User: How does this starting antibody Fv sit on its target, a SAP domain-containing protein from Dothideomycetes?

Target: MAPTPSTTPSKTTNTTPKVPASSAASPGKEEIKDRLNRQENRTKAVNTNNIARVTNSQLTSADEKLQPLYSLKTNRPLDNFPPTAKNISRLSDIQLDAMLSGLEADRTGSKEQKVERLRMHLGLKPNPP

Starting design: VH: QVQLQESGPGLVKPSETLSLTCTVSGGSISSSLFYYSWIRQHPGKGLEWIGYILHDGGANYNPSLKSRVTISVDTSKNQFSLKLSSVTAADTAVYYCAGRRPIPPPGPDPPRGVWGQGTTVTVSS VL: DIQMTQSPSSLSASVGDRVTITCRASQSIYDDLNWYQQKPGKAPKLLIYAADILQSGVPSRFSGSGSGTDFTLTISSLQPEDFATYYCQQNQYSPAAFGQGTKVEIK

Predicted starting complex, target first:
């Protein structure tokens, strides 16, 4: 179930996702706390990445420093983040998969397709053919 | 120190599904950015990479095997697994699991990966 | 897929010899190449990663060189424990292809 973006619903109380099946126990206090923490981390990372993407979209040279993106899963900078756009094409398939996983992005396709997908998440223009 | 151990049946009949499990000890699979791989070695032959899986369940497979292979992770059991469907005698091999740390520190450092000792799987009637 | 070609497929050498094994990739893998040693009945052991970086605990008689498509593993003075099969592996593209191996045997 995807979270609905809402900071202050005016007329409704927050609802927790329902757990299916009668054999499943209701989530404990610790499970609910963990879900709220993950949702908070995700929201912070989305906000950080939106700002970074705008900044990166204004870069004019592949040698300029990229603003790093943050993992939606941990709210920490992506590991092995390339320092400039020039470095993106040298990332390995495994490095690209890890970064796209942290961005909750599609990881299918060739290495070149993954590079273009990462460039889009970074706010960069498509790499010319 | 992280250690890996393969387990599963050593004999599988043709057309059935080969199912192997790799148990991780000395570390947690749920740590971010771990990569876990399956590699096999046919008798008297070299190494063939099968695929890898991230701790979150995302997988990448060798295209030659992709239609028959599934790699999965069970973080609650600290295990990852290989299923290879519709096996033939050509799938007879030693199967290795391997794991890699999420980020190497700068400079020369402890191994980027650890390998299990391997398990022999024979596909025979 | 990246094809990795090792040469020679086997060689015979004596203790003390200098041994050179080459590995060629079908396209540039930058420096993303590993060298492994495998003895019979054992899992492969990482010797060198990133083309020329010696893994901790590996003797200094092992060295690697190369970038792009052409890579070399050198053993400066072969020791009795070095008789094994050696594999290169590219790690830039999936599938992470291995070379076919080079068996180093006692002369």
């Amino acid at each position: 179930m995807a979270p609905t973006p809402s900071t202050t619903p005016s007329k409704t109380t927050n609802t927790t996702p329902k757990v299916p099946a009668s054999s499943a126990a209701s989530p404990g206090k610790e499970e609910i706390k963990d879900r709220l923490n993950r949702q908070e981390n995700r929201t912070k990372a989305v906000n950080t990445n939106n700002i970074a993407r705008v900044t990166n979209s204004q870069l004019t040279s592949a040698d300029e420093k990229l603003q790093p993106l943050y993992s939606l899963k941990t709210n920490r900078p992506l590991d092995n983040f390339p320092p400039t756009a020039k470095n993106i094409s040298r990332l390995s398939d495994i490095q690209l998969d890890a970064m796209l996983s942290g961005l909750e992005a599609d990881r299918t396709g060739s290495k070149e397709q993954k590079v273009e997908r990462l460039r889009m998440h970074l706010g960069l223009k498509p790499n010319p053919p | 120190q992280v250690q890996l151990q393969e387990s599963g049946p050593g004999l599988v009949k043709p057309s059935e599904t080969l199912s192997l499990t790799c148990t991780v000890s000395g570390g947690s699979i749920s740590s971010s950015l771990f990569y876990y791989s399956w590699i096999r070695q046919h008798p008297g032959k070299g190494l063939e990479w099968i695929g890898y899986i991230l701790h979150d369940g995302g997988a990448n497979y060798n295209p030659s095997l992709k239609s028959r292979v599934t790699i999965s992770v069970d973080t609650s059991k600290n295990q990852f697994s290989l299923k290879l469907s519709s096996v033939t005698a050509a799938d007879t091999a030693v199967y290795y699991c391997a794991g890699r740390r999420p980020i190497p520190p700068p400079g020369p450092d402890p191994p980027r990966g650890v390998w299990g000792q391997g398990t022999t799987v024979t596909v025979s009637s | 897929d990246i094809q990795m070609t090792q040469s020679p497929s086997s060689l015979s050498a004596s203790v003390g010899d200098r041994v050179t094994i080459t590995c060629r990739a079908s396209q540039s893998i930058y420096d993303d190449l590993n060298w492994y040693q495998q003895k019979p009945g054992k899992a492969p052991k990482l010797l060198i990663y990133a083309a020329d970086i010696l893994q901790s605990g590996v003797p200094s008689r092992f060295s690697g060189s190369g970038s792009g498509t052409d890579f070399t593993l050198t053993i400066s003075s072969l020791q009795p424990e070095d008789f094994a099969t050696y594999y290169c592996q590219q790690n830039q593209y999936s599938p992470a292809a291995f070379g076919q191996g080079t068996k180093v045997e006692i002369k």

Advisor: The structures and binding effects described here may be plausible, but all are computed rather than measured. Numbering runs sequentially along each chain.

Heavy-chain Tyr35, Tyr52 and Leu54 cover the target's helical patch of Ile94, Asp97 and Ala98. Heavy-chain Asp56 pairs with target Lys73, while heavy-chain Leu33 and Ile103 meet Asp79 in a target loop. Light-chain Tyr30 rests against target Arg90, and CDR-L3 follows target residues 90 to 93 and reaches Lys111. This design is the first parent sequence.

User: What does heavy-chain p.Leu33Val do?

Advisor: Predicted binding is essentially unchanged, so the parent sequence stays. The CDR-H1 leucine lies against target Asp79, which the shorter valine only grazes, while heavy-chain Pro105 gains contact with target Pro83.

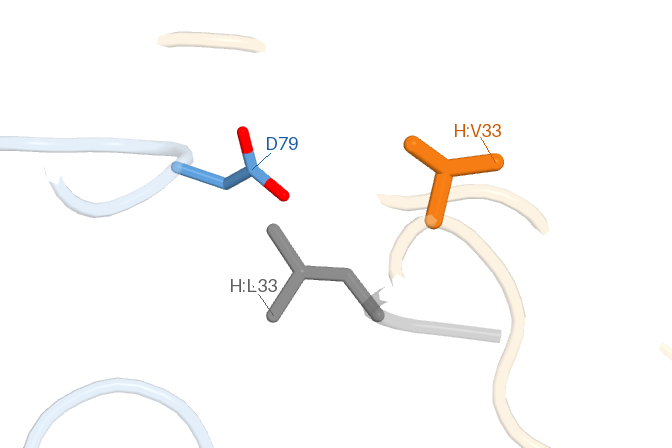
Heavy-chain p.Leu33Val near target Asp79, with the old side chain gray, the new one orange and the target blue. These views use one predicted model apiece and draw its polar contacts as dashes; a bond that most other predictions lack is treated as absent in the text.

User: And heavy-chain p.Leu33Met + p.Tyr35Val + p.Leu54Pro + p.Gly58Lys?

Advisor: The calculation strongly disfavors this step. In the parent sequence, heavy-chain Tyr35 contacts target Ile94 and Ala98, and heavy-chain Leu54 meets target Asp97. The variant cannot be placed reliably, so its contacts are unknown. Losing a ring or constraining CDR-H2 with proline could hurt, but no substitution can be singled out.

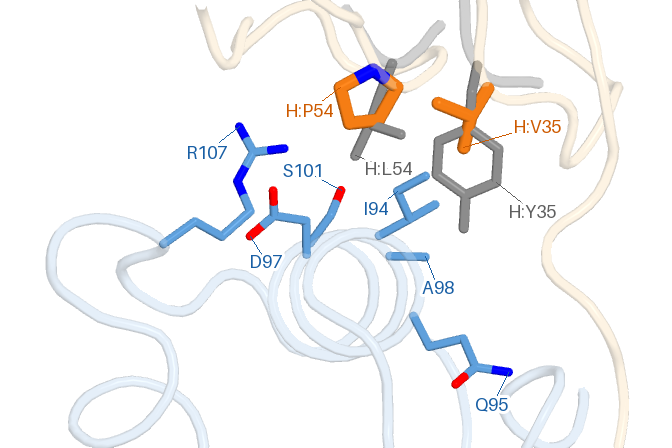
Heavy-chain p.Tyr35Val + p.Leu54Pro with target Ile94, Asp97 and Ala98.

User: What about heavy-chain p.Pro102Leu?

Advisor: Predicted binding is improved, and this becomes the parent sequence. The CDR-H3 proline hardly reaches target Asn80. Leucine makes a backbone hydrogen bond to it and lies against target Ile94 and Gln95, and heavy-chain Leu54 also gains contact with that isoleucine. A freer backbone and a longer nonpolar side chain may both help.

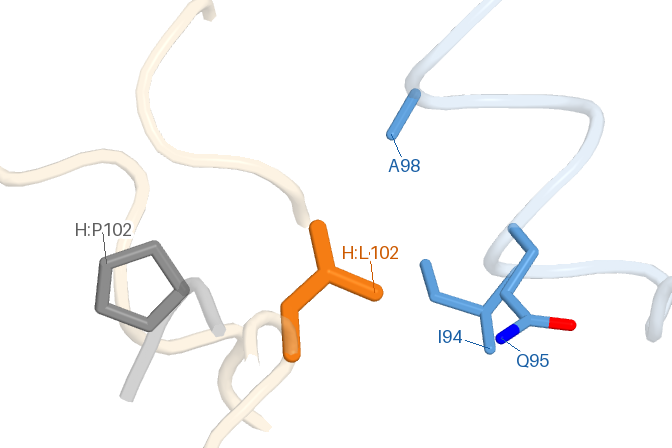
Heavy-chain p.Pro102Leu with target Ile94, Gln95 and Ala98.

User: How does heavy-chain p.His55Tyr + light-chain p.Gln92Tyr fare?

Advisor: It gives a large predicted loss. Heavy-chain position 55 goes from no stable contact to brushing target Ser71 and Lys73. In CDR-L3, Gln92 hydrogen-bonds to the backbone of target Arg90 and Leu91; tyrosine lies over these residues and bonds instead to target Ser89 and Lys111. The glutamine's bonds may be worth more than the added surface, though this step does not separate the two substitutions.

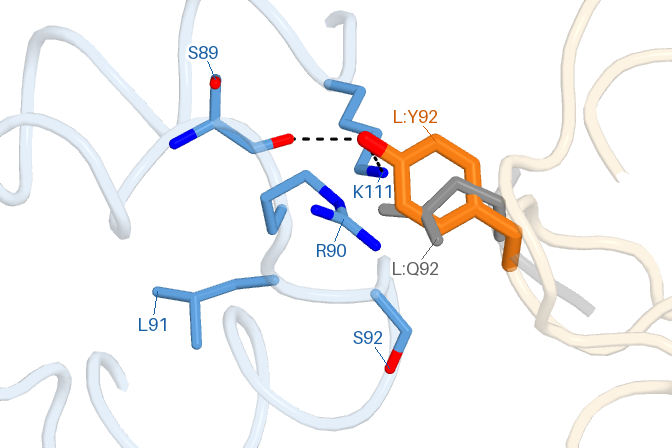
Light-chain p.Gln92Tyr with target Ser89 to Ser92 and Lys111.

User: What happens with light-chain p.Asn91Arg?

Advisor: Predicted binding is reduced. Either residue at this CDR-L3 position only skims target Ser92, so the contacts do not explain the loss.

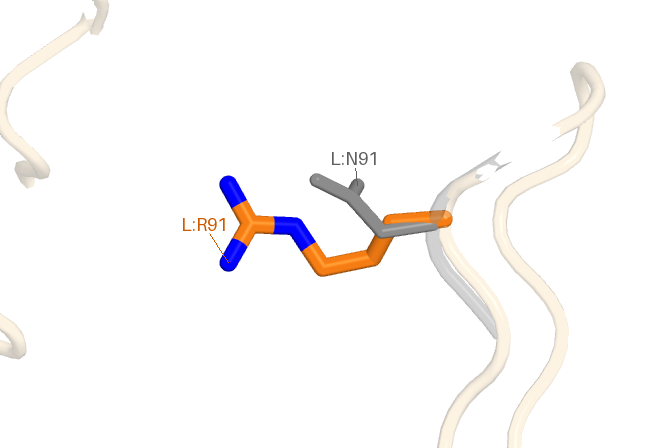
Light-chain p.Asn91Arg, with no target residue near enough to draw.

User: And heavy-chain p.Leu33Gly + p.Gly58Ala + p.Ala59Thr + light-chain p.Ala96Leu?

Advisor: The combination is favored by the calculation, and all four substitutions enter the parent sequence. In CDR-H2, Ala58 sits against target Arg107, which glycine only grazes, and Thr59 adds a backbone hydrogen bond to the same arginine. Heavy-chain position 33 and light-chain position 96 have no persistent contact immediately before or after, and heavy-chain Leu54 loses target Ile94. Engaging the arginine plausibly explains the gain, but individual contributions are unresolved.

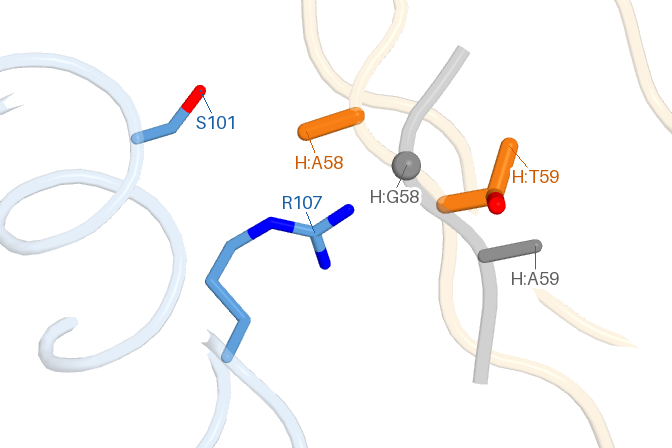
Heavy-chain p.Gly58Ala + p.Ala59Thr with target Ser101 and Arg107.

User: What does light-chain p.Tyr30Arg give?

Advisor: It is inferior to the parent sequence by the score. The CDR-L1 tyrosine rests against target Arg90, whereas arginine makes only glancing contact with target Ser89 and Arg90. The likely cost is trading a flat ring for a positive charge near another positive charge.

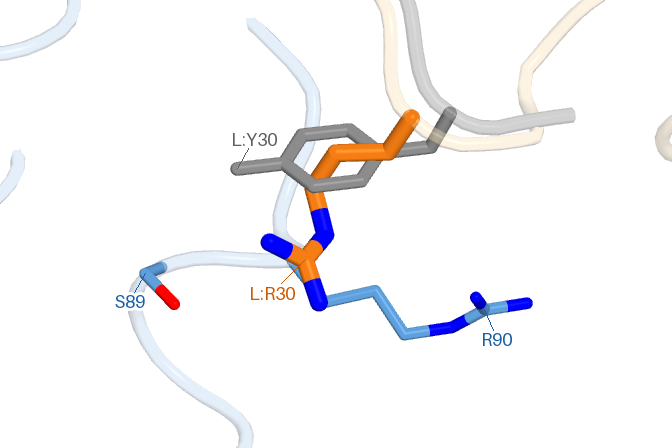
Light-chain p.Tyr30Arg beside target Ser89 and Arg90.

User: How about heavy-chain p.Tyr52Gln?

Advisor: Predicted binding is sharply reduced. This CDR-H2 tyrosine both contacts target Ile94 and hydrogen-bonds to target Asp97. Glutamine keeps the first contact but loses the bond, the pose shifts, and heavy-chain Leu54 comes away from the aspartate. The rigid ring seems to hold its hydroxyl where a flexible amide cannot stand in.

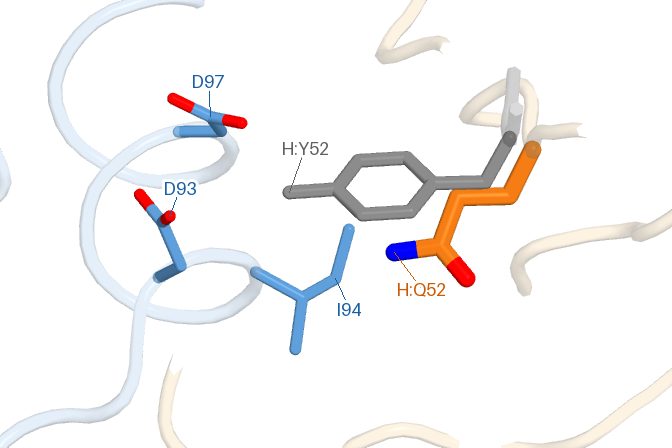
Heavy-chain p.Tyr52Gln with target Asp93, Ile94 and Asp97.

User: What of heavy-chain p.Thr59Asn + p.Leu102Val + light-chain p.Gln92Phe + p.Ser94Gly?

Advisor: This step is heavily disfavored by the calculation. Heavy-chain Asn59 keeps the backbone bond to target Arg107, and heavy-chain Val102 meets target Ile94 and Gln95, which leucine only brushes in the current parent sequence. Light-chain Phe92 covers target Arg90 and Leu91 but cannot make glutamine's bonds to them, light-chain Gly94 loses serine's packing against target Asp93, and the pose moves. The light-chain losses are plausible causes, without being isolated here.

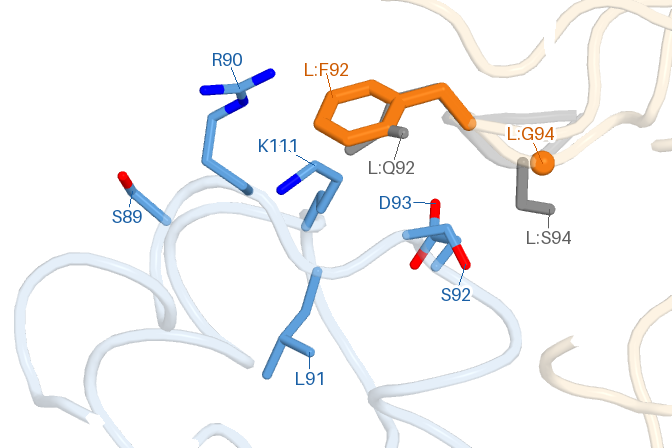
Light-chain p.Gln92Phe + p.Ser94Gly with target Ser89 to Asp93 and Lys111.

User: And light-chain p.Tyr30Phe?

Advisor: The two are about level by the score, and the parent sequence keeps tyrosine. Phenylalanine lies against target Arg90 just as tyrosine does. Together with the arginine result, this suggests that the ring matters here and the hydroxyl is dispensable.

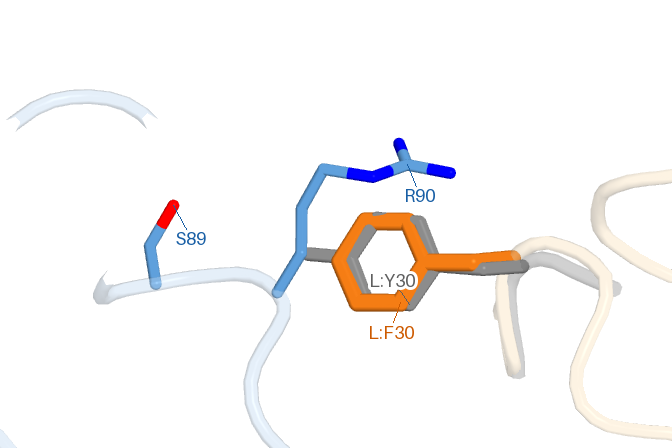
Light-chain p.Tyr30Phe beside target Ser89 and Arg90.

User: What follows from heavy-chain p.Tyr52Ile + p.Thr59Tyr + p.Ile103Tyr + light-chain p.Gln92Asn?

Advisor: A large predicted loss follows. Heavy-chain Ile52 lacks the bond to target Asp97 and scarcely reaches target Ile94. Light-chain Asn92, one carbon shorter than glutamine, bonds to target Lys111 instead of the Arg90 and Leu91 backbone. Heavy-chain Tyr59 retains the backbone bond to target Arg107, and CDR-H3 gains contacts, with Tyr103 meeting target Asp79, Asn80 and Gln95. These additions apparently cannot offset the losses, though the blame cannot be apportioned.

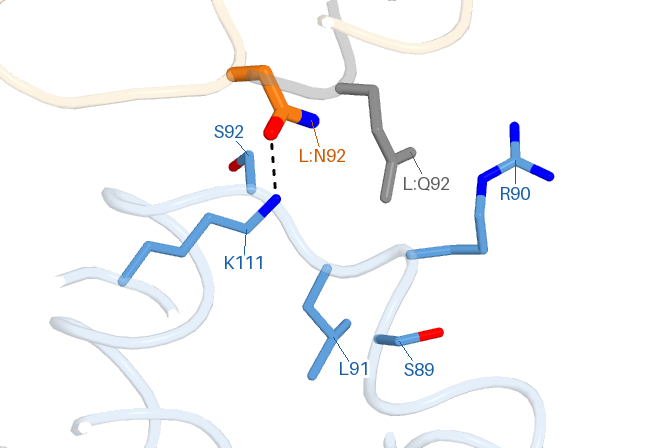
Light-chain p.Gln92Asn with target Ser89 to Ser92 and Lys111.

User: What is the effect of heavy-chain p.Asp56Ser?

Advisor: The calculation disfavors it. Serine preserves this CDR-H2 position's hydrogen bond to target Ser101 but gives up the salt bridge with target Lys73, suggesting that the negative charge itself contributes.

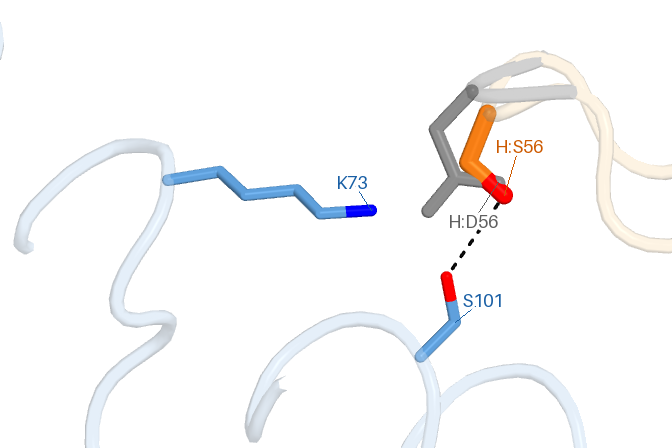
Heavy-chain p.Asp56Ser with target Lys73 and Ser101.

User: And heavy-chain p.Tyr35Lys + p.Leu54Ser?

Advisor: The pair is far inferior by the score. In the parent sequence, the tyrosine covers target Ile94 and the leucine covers target Asp97 and Ala98. No dependable placement emerges for the variant, so it is only an inference that charged or small polar side chains serve this helical patch poorly.

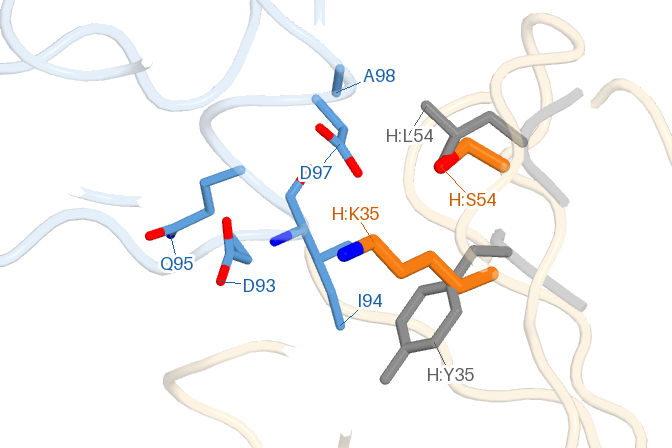
Heavy-chain p.Tyr35Lys + p.Leu54Ser laid onto the parent sequence's pose, with target Ile94, Asp97 and Ala98.

User: How does heavy-chain p.Ser32Arg + p.Arg101Asp fare?

Advisor: It brings a predicted gain, and both substitutions join the parent sequence. In CDR-H1, Ser32 only grazes target Asp79, while the longer arginine lies against it and forms a salt bridge, despite the nearby positive charge of target Arg76. Position 101 in CDR-H3 has no lasting target contact with either residue. The salt bridge is the visible explanation, but an indirect contribution from the new aspartate remains possible.

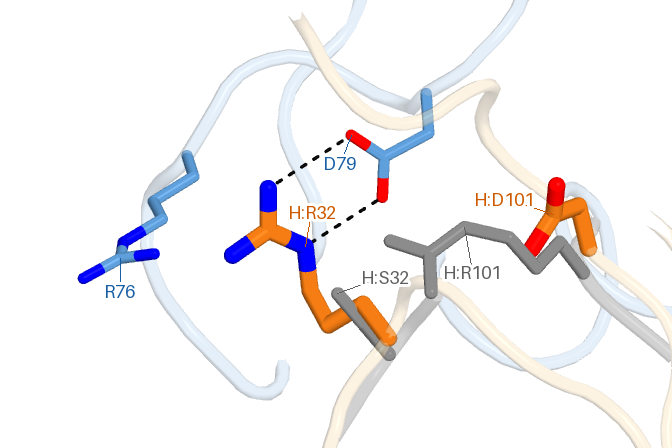
Heavy-chain p.Ser32Arg + p.Arg101Asp with target Arg76 and Asp79.

User: What about light-chain p.Leu96Ile?

Advisor: Predicted binding is about the same, so leucine stays. In the current parent sequence this CDR-L3 leucine touches target Ile94, whereas isoleucine has no consistent contact. That contact appears to count for little.

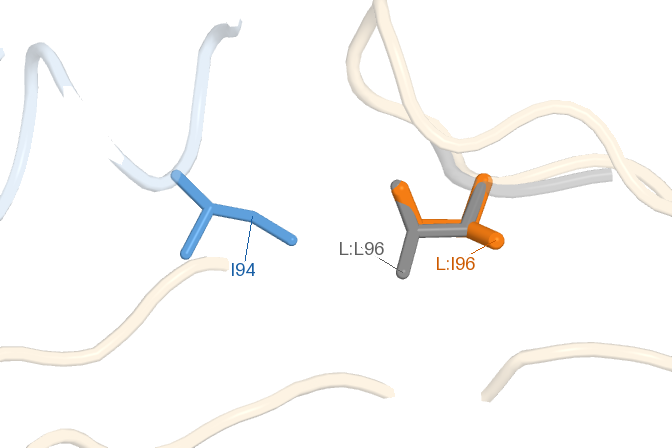
Light-chain p.Leu96Ile near target Ile94.

User: And light-chain p.Ser94Gly by itself?

Advisor: The result is a predicted loss, and serine is retained. Glycine keeps the backbone hydrogen bond to target Asp93 but has no side chain to rest against it. Lost packing, or a looser CDR-L3, could be responsible.

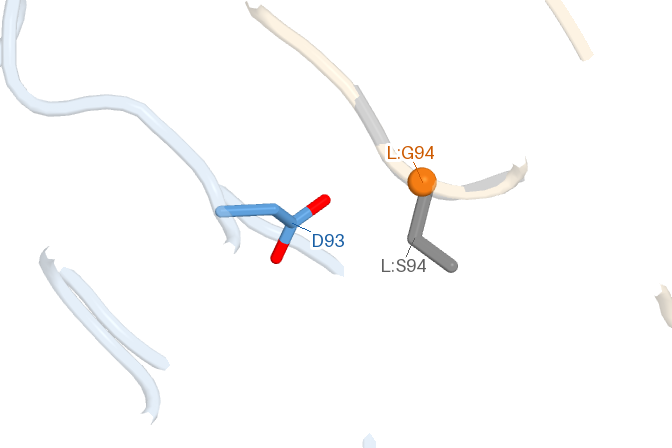
Light-chain p.Ser94Gly beside target Asp93.

User: Which design comes out best overall?

Advisor: The current parent sequence, which is far superior to the start by the score and has a confidently predicted interface. It carries heavy-chain p.Ser32Arg + p.Leu33Gly + p.Gly58Ala + p.Ala59Thr + p.Arg101Asp + p.Pro102Leu + light-chain p.Ala96Leu.

Final design: VH: QVQLQESGPGLVKPSETLSLTCTVSGGSISSRGFYYSWIRQHPGKGLEWIGYILHDGATNYNPSLKSRVTISVDTSKNQFSLKLSSVTAADTAVYYCAGRDLIPPPGPDPPRGVWGQGTTVTVSS VL: DIQMTQSPSSLSASVGDRVTITCRASQSIYDDLNWYQQKPGKAPKLLIYAADILQSGVPSRFSGSGSGTDFTLTISSLQPEDFATYYCQQNQYSPLAFGQGTKVEIK

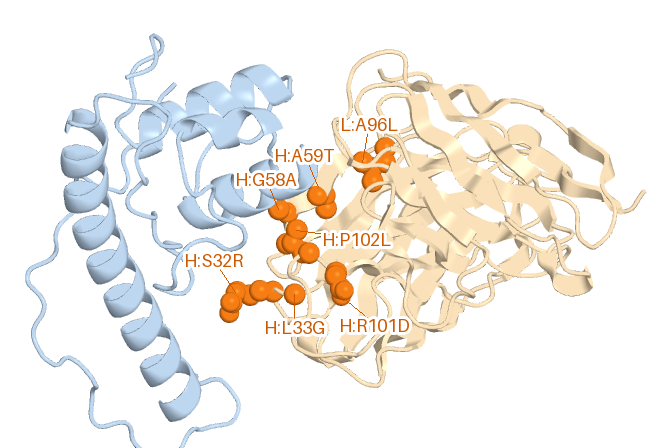
The whole final complex, with the target pale blue, the binder pale orange and side chains that differ from the start as orange spheres.

User: What does this target want from a binder?

Advisor: At the target's Ile94 to Ala98 patch, the predictions favor heavy-chain Tyr52 bonding to target Asp97, probably supported by aromatic and nonpolar side chains at heavy-chain 35 and 54. They also favor an acid at heavy-chain 56 for target Lys73, and leucine over proline at heavy-chain 102. Heavy-chain Arg32 facing target Asp79, and heavy-chain Ala58 and Thr59 facing target Arg107, are favored within combinations.

Along target Arg90 to Asp93, they favor an aromatic ring at light-chain 30, serine over glycine at light-chain 94, and probably glutamine at light-chain 92 to bond with the target backbone, although it is only ever replaced alongside other substitutions. They argue against arginine at light-chain 30 or 91, and against giving up well-placed hydrogen bonds for extra bulk.